Biochemist: Let's begin with the surface our binder covers. The target is a protein adenylyltransferase from Gammaproteobacteria, and the binder is a small protein of four strands and a short helix.
Target sequence: MASNLIEYAEPPYDLQYLKSIHAQLFGDLYDWAGKLRQIDISKGDTRFCNFSRIEIETNKLLKPLQEKKYFQGLAPQQLIPQLADLYCELNVIHPFREGNGRTQRIFFEHLIAHCGYGIDWSRIDSQQQWIQANIEGFYGNLNPLIKIFEICFIQNT
Starting binder: EVEVRPVRRRALLPPEEIARAPTVDVSELSPRARPGTIVYISPDGRYVDVLVDVDPSGRFVYVVRIKI

Folding the sequences together gives this model.
């Protein structure tokens, strides 16, 4: 995993930041690394944001985050549910042809580090549990994903 | 068989395409349904999702899927 090789940077944590992560992760693998998809995609019953709306919807999602100073000052009990909701909304957007999961996890590592905390995705108990939590979150039940975030969360500075 | 399902608003067709979509009568498929707007059309044209209701939060809509 390349997450340790992609350096944390200061905000803004916006669409360009997300594209930069993807470019760094996949630049040696794909010509289209860092570029938004130009086709619609789906996975099972999950539809993702229409490709022509990715930029608009991502900006609408992340602009309020900047206005909230990227959640700085929130205690974990308040922070984690908001992170889980944001995670589900960004996952619905799914901006790239491939590599969305890893890119998104790194984006959240950086966002959480900016708050003074950490997250350790290796604490996820099973792939099936992770997948199911994301499906539940897509349909509006954030509780499984919140529990996984709590398990993975690192509160020591 | 038709089920009413939540979908996150960001997964729908663009607003301008929804505005142009034909209205479909789904009233016999769900007691809460009324003439609905198509909010998604599969790429192969085999199904559509029709709006039945809107969540007050604005984060979700409720749809039924109809094979054609």
């Amino acid at each position: 995993m390349a997450s340790n090789l992609i350096e944390y940077a200061e905000p803004p944590y916006d669409l360009q930041y997300l594209k930069s992560i993807h470019a760094q992760l996949f630049g040696d693998l794909y010509d289209w690394a860092g570029k938004l998809r130009q086709i619609d995609i789906s996975k099972g019953d999950t539809r993702f944001c229409n490709f022509s709306r990715i930029e608009i919807e991502t900006n609408k999602l992340l602009k309020p985050l900047q206005e909230k100073k990227y959640f700085q000052g929130l205690a974990p009990q308040q922070l984690i549910p908001q992170l889980a909701d944001l995670y589900c909304e960004l996952n619905v957007i799914h901006p790239f042809r491939e590599g969305n999961g890893r890119t998104q996890r790194i984006f959240f590592e950086h966002l959480i580090a900016h708050c003074g905390y950490g997250i350790d995705w290796s604490r996820i108990d099973s792939q099936q549990q992770w997948i199911q939590a994301n499906i539940e979150g897509f349909y509006g039940n954030l509780n499984p994903l919140i529990k996984i975030f709590e398990i993975c969360f690192i509160q020591n500075t | 068989e038709v089920e009413v399902r939540p979908v996150r608003r960001r997964a729908l067709l663009p607003p301008e395409e929804i505005a142009r979509a034909p209205t479909v009568d789904v009233s016999e498929l769900s007691p809460r349904a009324r003439p609905g707007t198509i909010v998604y059309i599969s790429p192969d044209g085999r199904y559509v999702d029709v709006l039945v209701d809107v969540d007050p939060s604005g984060r979700f809509v409720y749809v039924v899927r109809i094979k054609i």
What does that surface look like?

Structural biologist: It has three neighbouring parts. One is a helical face where the target's Asp85 and Glu89 put negative charge beside Cys88 and Val92. Next to it are Gly137, Phe138 and Tyr139, which offer aromatic surface and exposed backbone. The third is a loop running through the target's Asp45 and Arg47. The binder's Arg8, on strand 1, pairs with Asp85 and Glu89, while its Tyr40 and Asp49 meet the target's Arg47. Bear in mind that every verdict on binding here comes from a computed score for the interface, and the structures are models too; nothing has been measured.

Biochemist: Take binder residue 7, on strand 1. Rate Val7Ile as a modification to the binder's binding.

Structural biologist: Beneficial, most likely; the model ranks it better, so it becomes the baseline. Val7 only grazes the target's Arg47, whereas Ile7 rests against the target's Phe138 and Tyr139. The larger hydrophobic side chain probably suits that aromatic surface. Elsewhere, the binder's Tyr40 gains hydrogen bonds to the backbone of the target's Asp45 and Arg47, though the binder's Ala11 and Pro14 each give up a contact.

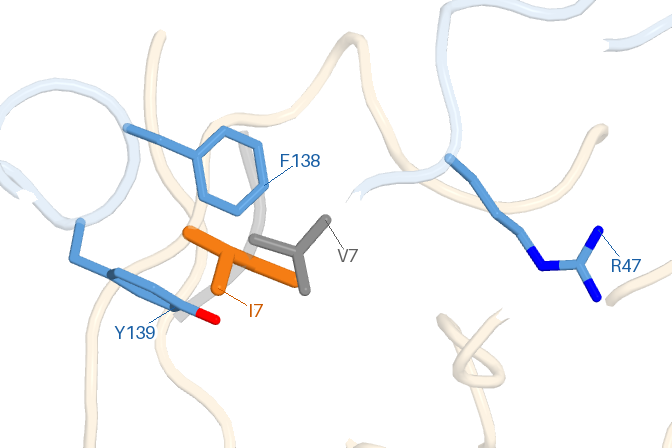
Close-up of Val7Ile, with the old side chain in gray, the new one in orange and the target's Arg47, Phe138 and Tyr139 in blue. Here and below, any dashes link polar atoms that lie close in one sampled model; the text goes by what most predictions agree on, which may be fewer bonds.

Biochemist: Now a loop residue, Ser42, which sits near the target's Arg47. Is the Ser42Tyr variant worse at binding the target than the baseline?

Structural biologist: Yes, it is predicted to be worse, and the baseline stands. Ser42 makes only slight contact with Arg47, and Tyr42 does find the target's Asp45. But the neighbouring Pro43 of the binder loses its packing on Arg47, and the binder's Arg65 loses its hydrogen bond to the target's Tyr139. The bulky ring may be disturbing neighbours that were already well placed.

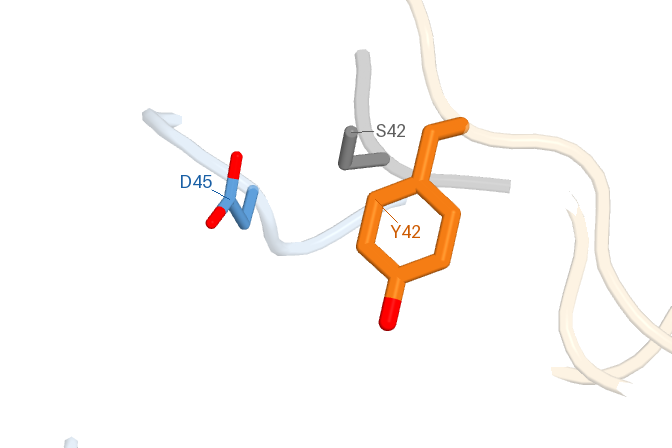
Close-up of Ser42Tyr beside the target's Asp45.

Biochemist: Tyr47 of the binder, on strand 3, packs against the target's Asp45. If Tyr47Arg were made, would binding to the target suffer?

Structural biologist: Yes, binding is predicted to suffer badly, so Tyr47 stays. The model can't place this variant reliably, which leaves no new contacts to interpret. Opposite charge near Asp45 might look attractive on paper, but it evidently doesn't make up for losing the tyrosine in the prediction. The contacts don't tell us why.

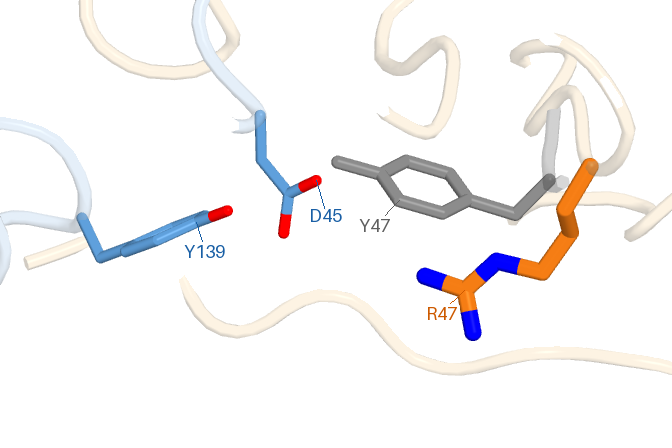
Close-up of Tyr47Arg, laid onto the earlier design's pose, with the target's Asp45 and Tyr139.

Biochemist: Back to strand 1, where the binder's Arg5 lies near the target's Tyr139. Could Arg5Val give the binder a tighter hold on the target?

Structural biologist: No, a looser hold is predicted, and Arg5 is kept. Oddly, Val5 packs on Tyr139, which Arg5 merely brushes. Against that, the binder's Arg8 loses its contact with the target's Cys88. Those changes don't clearly account for the result, so I'd only say that a small hydrophobic side chain isn't enough here.

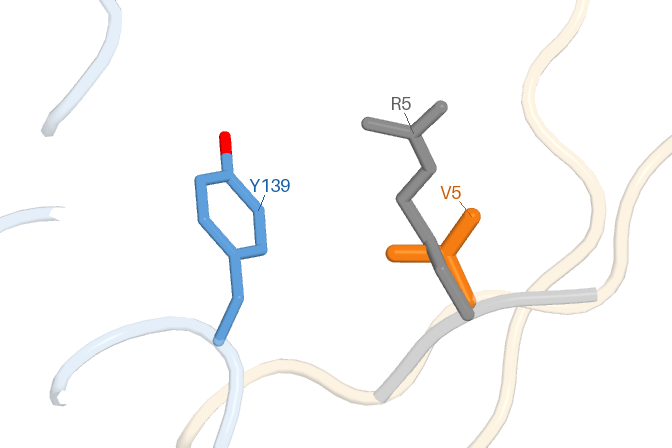
Close-up of Arg5Val next to the target's Tyr139.

Biochemist: And the isoleucine now at position 7, against Phe138 and Tyr139 of the target? How does Ile7Leu change affinity for the target?

Structural biologist: It probably lowers it, and by a lot; Ile7 remains in the baseline. The model finds no dependable arrangement for the leucine variant. Leucine and isoleucine are similar in size and equally greasy, so side-chain shape is the likelier issue.

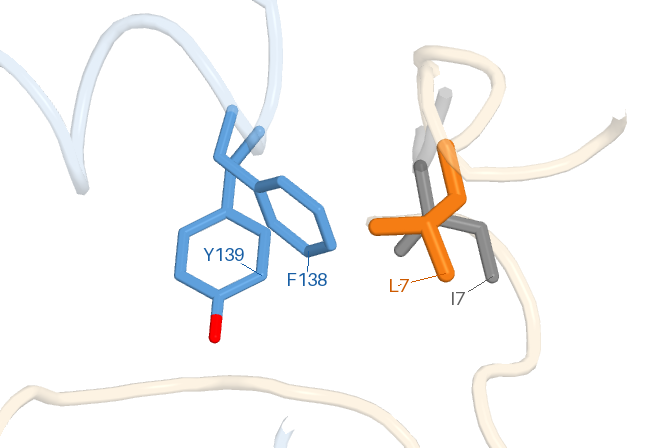
Close-up of Ile7Leu with the target's Phe138 and Tyr139.

Biochemist: The binder's Arg8 pairs with the target's Asp85 and Glu89, packs along Cys88, Val92 and Phe138, and hydrogen-bonds to the backbone of Gly137. Rate Arg8Phe as a modification to the binder's binding.

Structural biologist: Harmful, most likely, and severely so; the baseline is unchanged. Phenylalanine could in principle enjoy the hydrophobic neighbours, but it has no positive charge to offer Asp85 and Glu89. That loss is the probable reason the predicted complex becomes unreliable.

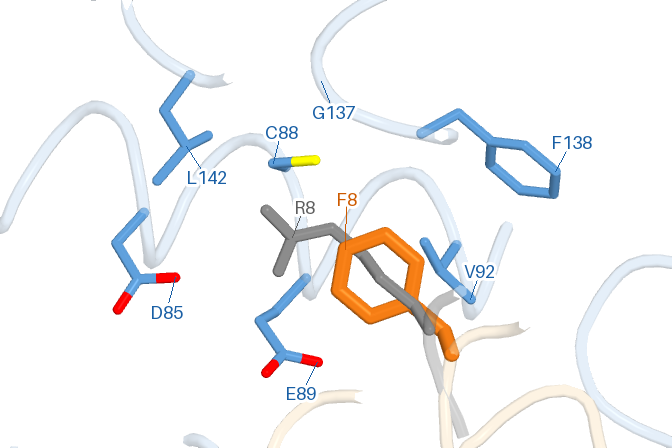
Close-up of Arg8Phe with the target's Asp85, Cys88, Glu89, Val92, Gly137, Phe138 and Leu142.

Biochemist: Ala11, in the loop after strand 1, touches the target's Phe138 in the current baseline. Is the Ala11Leu variant worse at binding the target than the baseline?

Structural biologist: Yes, it is predicted to be far worse, and Ala11 stays. The model offers no pose worth trusting for the variant. Leucine is hydrophobic too, so polarity isn't the complaint; its extra bulk may simply not fit.

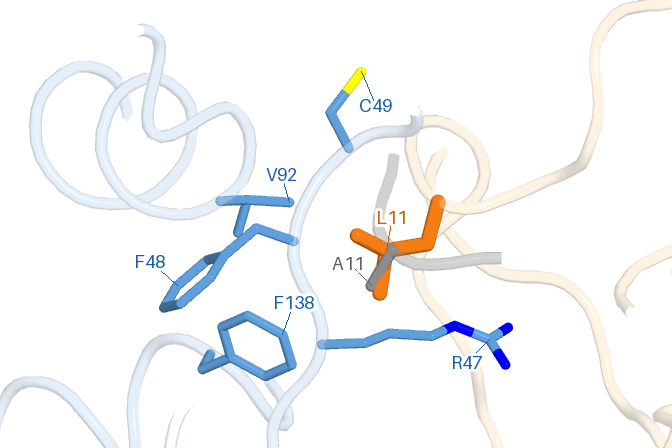
Close-up of Ala11Leu with the target's Arg47, Phe48, Cys49, Val92 and Phe138.

Biochemist: Return to the binder's Arg8, facing those acidic target residues. If Arg8Glu were made, would binding to the target suffer?

Structural biologist: Yes, a large loss is predicted, so the baseline holds. Glutamate would set a negative charge against the target's negative Asp85 and Glu89, turning attraction into likely repulsion. Again, the variant has no believable pose.

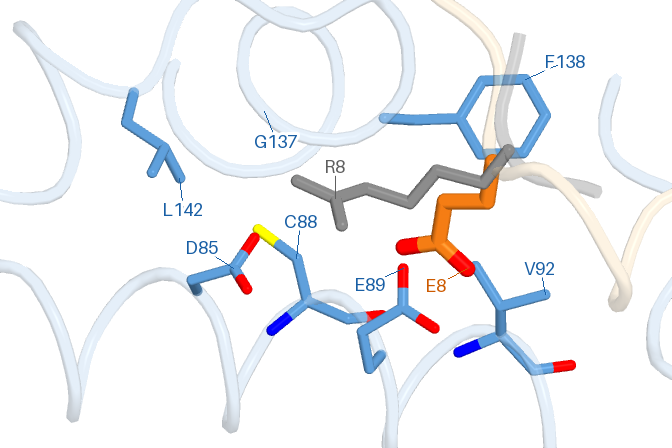
Close-up of Arg8Glu, laid onto the earlier design's pose, with the target's Asp85, Cys88, Glu89, Val92, Gly137, Phe138 and Leu142.

Biochemist: On strand 4, the binder's Arg65 hydrogen-bonds to the target's Tyr139 and packs on it. Could Arg65Met give the binder a tighter hold on the target?

Structural biologist: No, the predicted hold is looser, and Arg65 is retained. Met65 keeps no steady contact with the target. The binder's Ile41 also loses its backbone hydrogen bond to the target's Arg47, and Pro43 its packing there. Methionine is long and flexible, but it can't replace arginine's charge or hydrogen bonding, which probably matters.

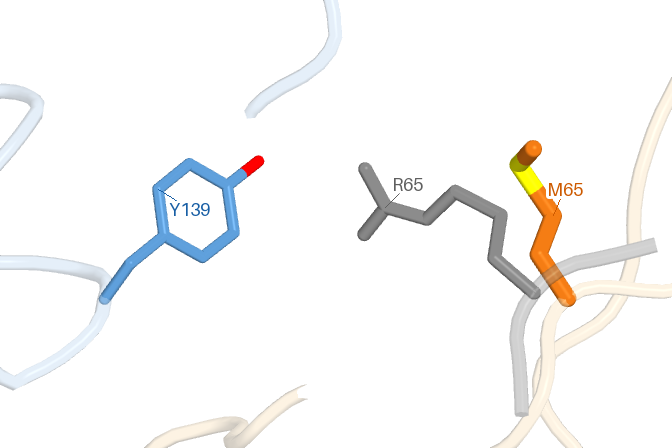
Close-up of Arg65Met beside the target's Tyr139.

Biochemist: Pro6, on strand 1, just skims the target's Tyr139. How does Pro6Lys change affinity for the target?

Structural biologist: It probably leaves it unchanged, so the variant isn't adopted. Lys6 has only light contact with the target's Phe138 and Tyr139. Meanwhile the binder's Arg59 gains packing on the target's Glu89. With so little touching the target at position 6, a neutral prediction is unsurprising.

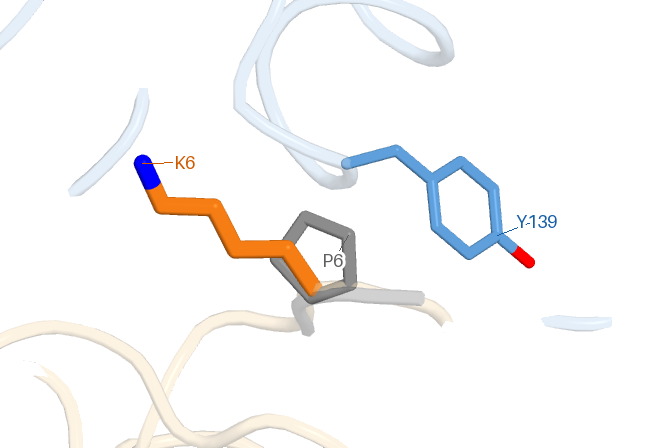
Close-up of Pro6Lys near the target's Tyr139.

Biochemist: Another replacement at binder position 5, by Tyr139 of the target. Rate Arg5Glu as a modification to the binder's binding.

Structural biologist: Harmful, most likely, and strongly so; Arg5 remains. No reliable pose emerges. Reversing the charge may be the problem, although Arg5 has no acidic partner in the listed contacts, so they don't explain the size of the drop.

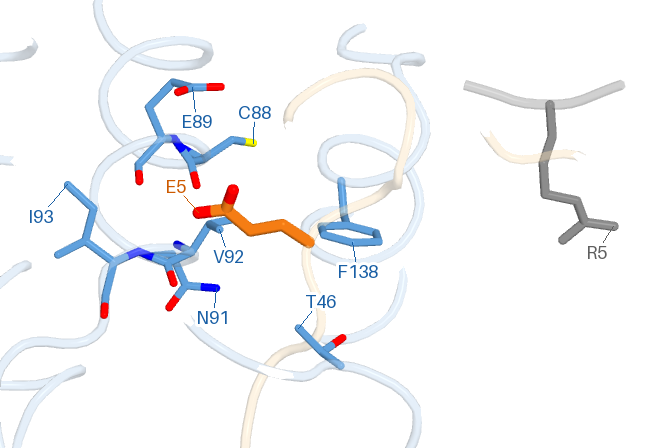
Close-up of Arg5Glu, laid onto the earlier design's pose, with the target's Thr46, Cys88, Glu89, Asn91, Val92, Ile93 and Phe138.

Biochemist: And a ring with a hydroxyl at binder position 8? Is the Arg8Tyr variant worse at binding the target than the baseline?

Structural biologist: Yes, much worse by prediction, and Arg8 is kept. Tyrosine can form hydrogen bonds, yet it is no more successful here than phenylalanine or glutamate. The likely common thread is that none of them brings a positive charge to the target's Asp85 and Glu89.

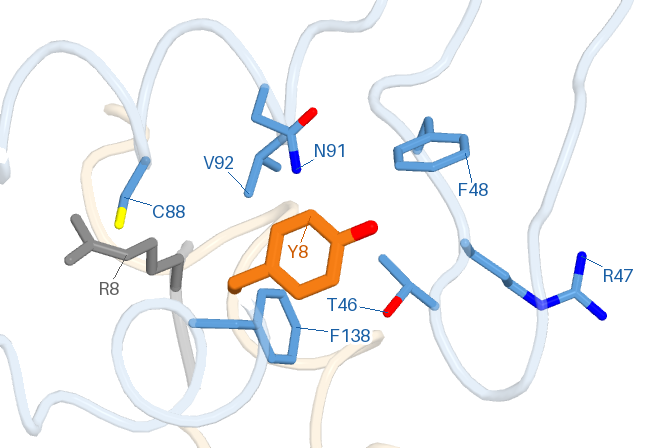
Close-up of Arg8Tyr, laid onto the earlier design's pose, with the target's Thr46, Arg47, Phe48, Cys88, Asn91, Val92 and Phe138.

Biochemist: A gentler swap at binder position 5, then. If Arg5Lys were made, would binding to the target suffer?

Structural biologist: No, it is expected to hold steady, and the baseline stays as it is. Lys5 packs on the target's Tyr139 where Arg5 only brushes it, without a predicted gain. Both side chains are long and positively charged, which probably makes them interchangeable.

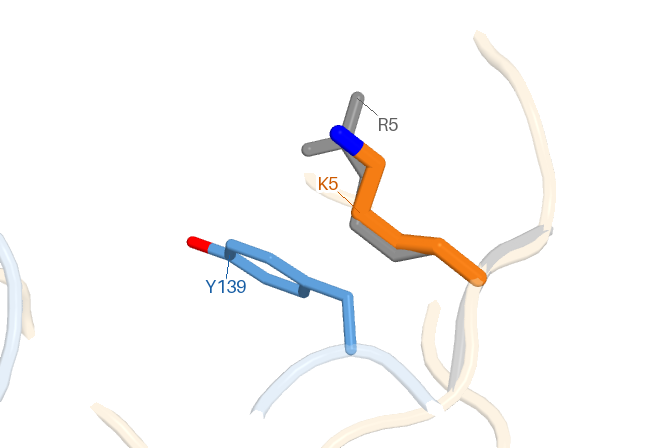
Close-up of Arg5Lys against the target's Tyr139.

Biochemist: Binder position 6 accepts a lysine without a predicted change. Could Pro6Leu give the binder a tighter hold on the target?

Structural biologist: No, a far looser hold is predicted, and Pro6 stays. The model has no confidence in any placement of the variant. Pro6 scarcely meets the target, so lost contacts can't explain this. Nor can size alone, since lysine is tolerated.

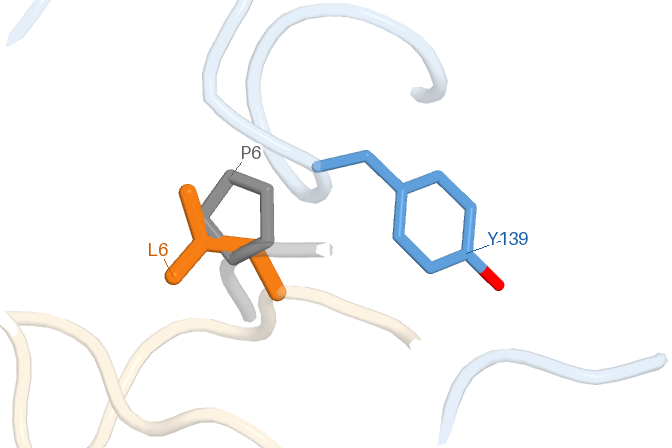
Close-up of Pro6Leu near the target's Tyr139.

Biochemist: The binder's Arg10, in the loop, forms salt bridges with the target's Glu57 and Glu89 and packs on Leu61 and Ile93. How does Arg10Ala change affinity for the target?

Structural biologist: It probably raises it, and this variant becomes the new baseline. That's surprising, because Ala10 only skims the target's Cys49, Glu89, Val92 and Ile93, and the salt bridges are gone. The binder's Pro15 does gain packing on the target's Arg53, and Arg59 on Glu89, but I wouldn't claim those outweigh the losses. The contacts leave this improvement unexplained.

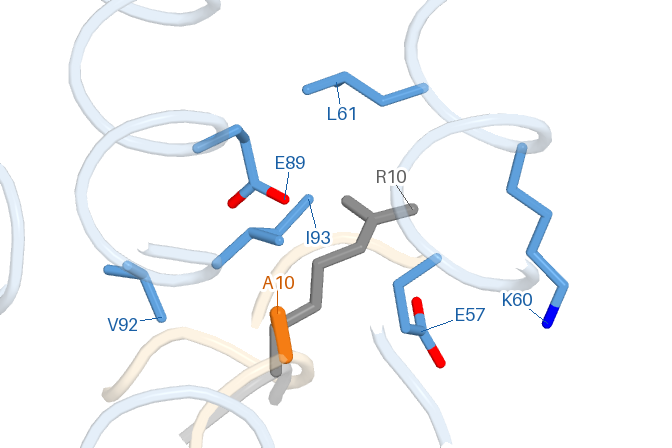
Close-up of Arg10Ala with the target's Glu57, Lys60, Leu61, Glu89, Val92 and Ile93.

Biochemist: With Ala10 in place, let's revisit position 6. Rate Pro6Lys as a modification to the binder's binding.

Structural biologist: Neutral, most likely, just as on the earlier baseline, so Pro6 is kept. Pro6 lightly touches the target's Phe138, Tyr139 and Gly140; Lys6 lightly touches Phe138 and Tyr139. Swapping one marginal contact for another probably changes little.

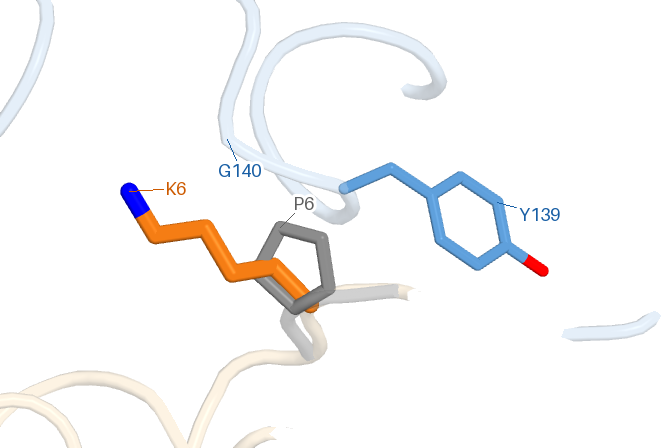
Close-up of Pro6Lys with the target's Tyr139 and Gly140.

Biochemist: In this baseline the binder's Arg65 also has a salt bridge with the target's Asp45, besides its contacts with Tyr139. Is the Arg65Tyr variant worse at binding the target than the baseline?

Structural biologist: Yes, it is predicted to be far worse, and Arg65 stays. Tyr65 makes no lasting contact with the target. The binder's Pro43 also loses its packing on Asp45 and Arg47, and Ile41 its backbone hydrogen bond to Arg47. Like methionine, tyrosine lacks the positive charge that Asp45 probably favors.

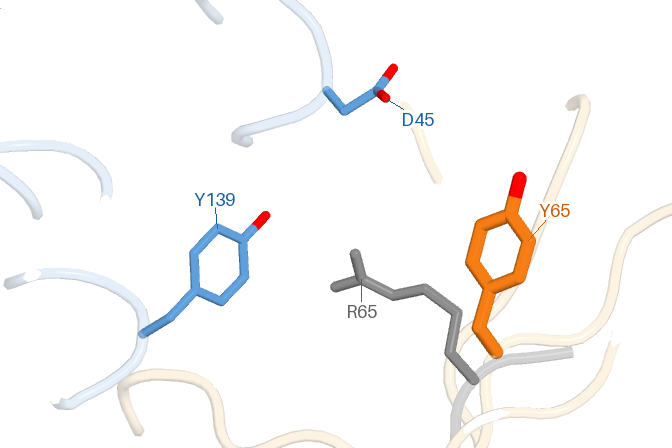
Close-up of Arg65Tyr with the target's Asp45 and Tyr139.

Biochemist: One more idea for binder position 5, where Arg5 now packs on the target's Tyr139. If Arg5Phe were made, would binding to the target suffer?

Structural biologist: No, binding is predicted to improve, and the variant is carried forward. Phe5 packs on the same Tyr139, so the list of contacts barely moves. An aromatic ring meeting another is a plausible reason, and it would fit valine's poorer showing at this position.

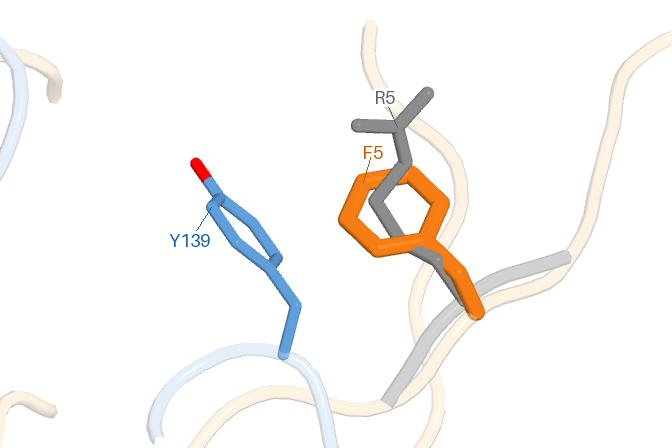
Close-up of Arg5Phe against the target's Tyr139.

Biochemist: So where does that leave us?

Structural biologist: The overall best design is this baseline, carrying Arg5Phe, Val7Ile and Arg10Ala. It is predicted to be far better than the start, with a confidently modelled interface.
Final binder: EVEVFPIRRAALLPPEEIARAPTVDVSELSPRARPGTIVYISPDGRYVDVLVDVDPSGRFVYVVRIKI

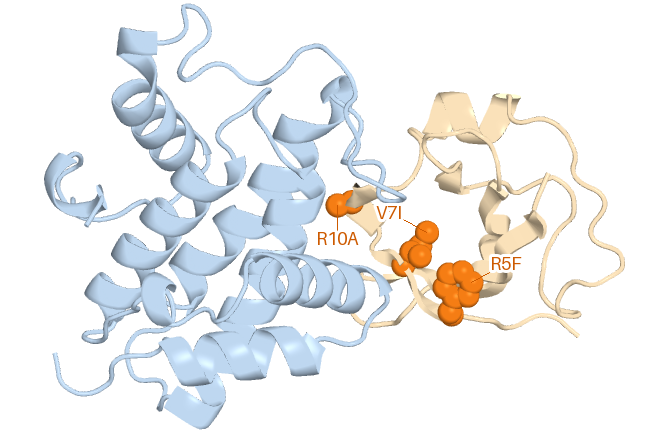
The whole final complex, with the target in pale blue, the binder in pale orange and the side chains that differ from the start as orange spheres.

Biochemist: What does this target want from a binder, then?

Structural biologist: The predictions favor a positively charged anchor first: arginine at binder position 8, facing the target's Asp85 and Glu89. Phenylalanine, tyrosine and glutamate all fail there. Arginine also looks best at position 65, near the target's Asp45 and Tyr139, where methionine and tyrosine both lose ground.

Against the target's Phe138 and Tyr139, they favor isoleucine at position 7, over both valine and leucine, and phenylalanine at position 5. Arginine and lysine are equivalent at position 5, valine is weaker and glutamate is much worse.

Biochemist: And the loops and the quieter positions?

Structural biologist: Keep alanine at position 11, since leucine is predicted to be very costly, and serine at position 42, where tyrosine costs the binder nearby contacts. Tyrosine at position 47 is worth keeping over arginine. Position 6 takes proline or lysine but not leucine, for reasons the contacts don't show.

Position 10 is the caution against judging by contacts alone: alanine is favored over an arginine with salt bridges, and we can't say why. So avoid removing the positive charge at positions 8 and 65, adding bulk at 11 or 42, or assuming that one greasy side chain can stand in for another. Whether any of this holds in a real complex is still unknown.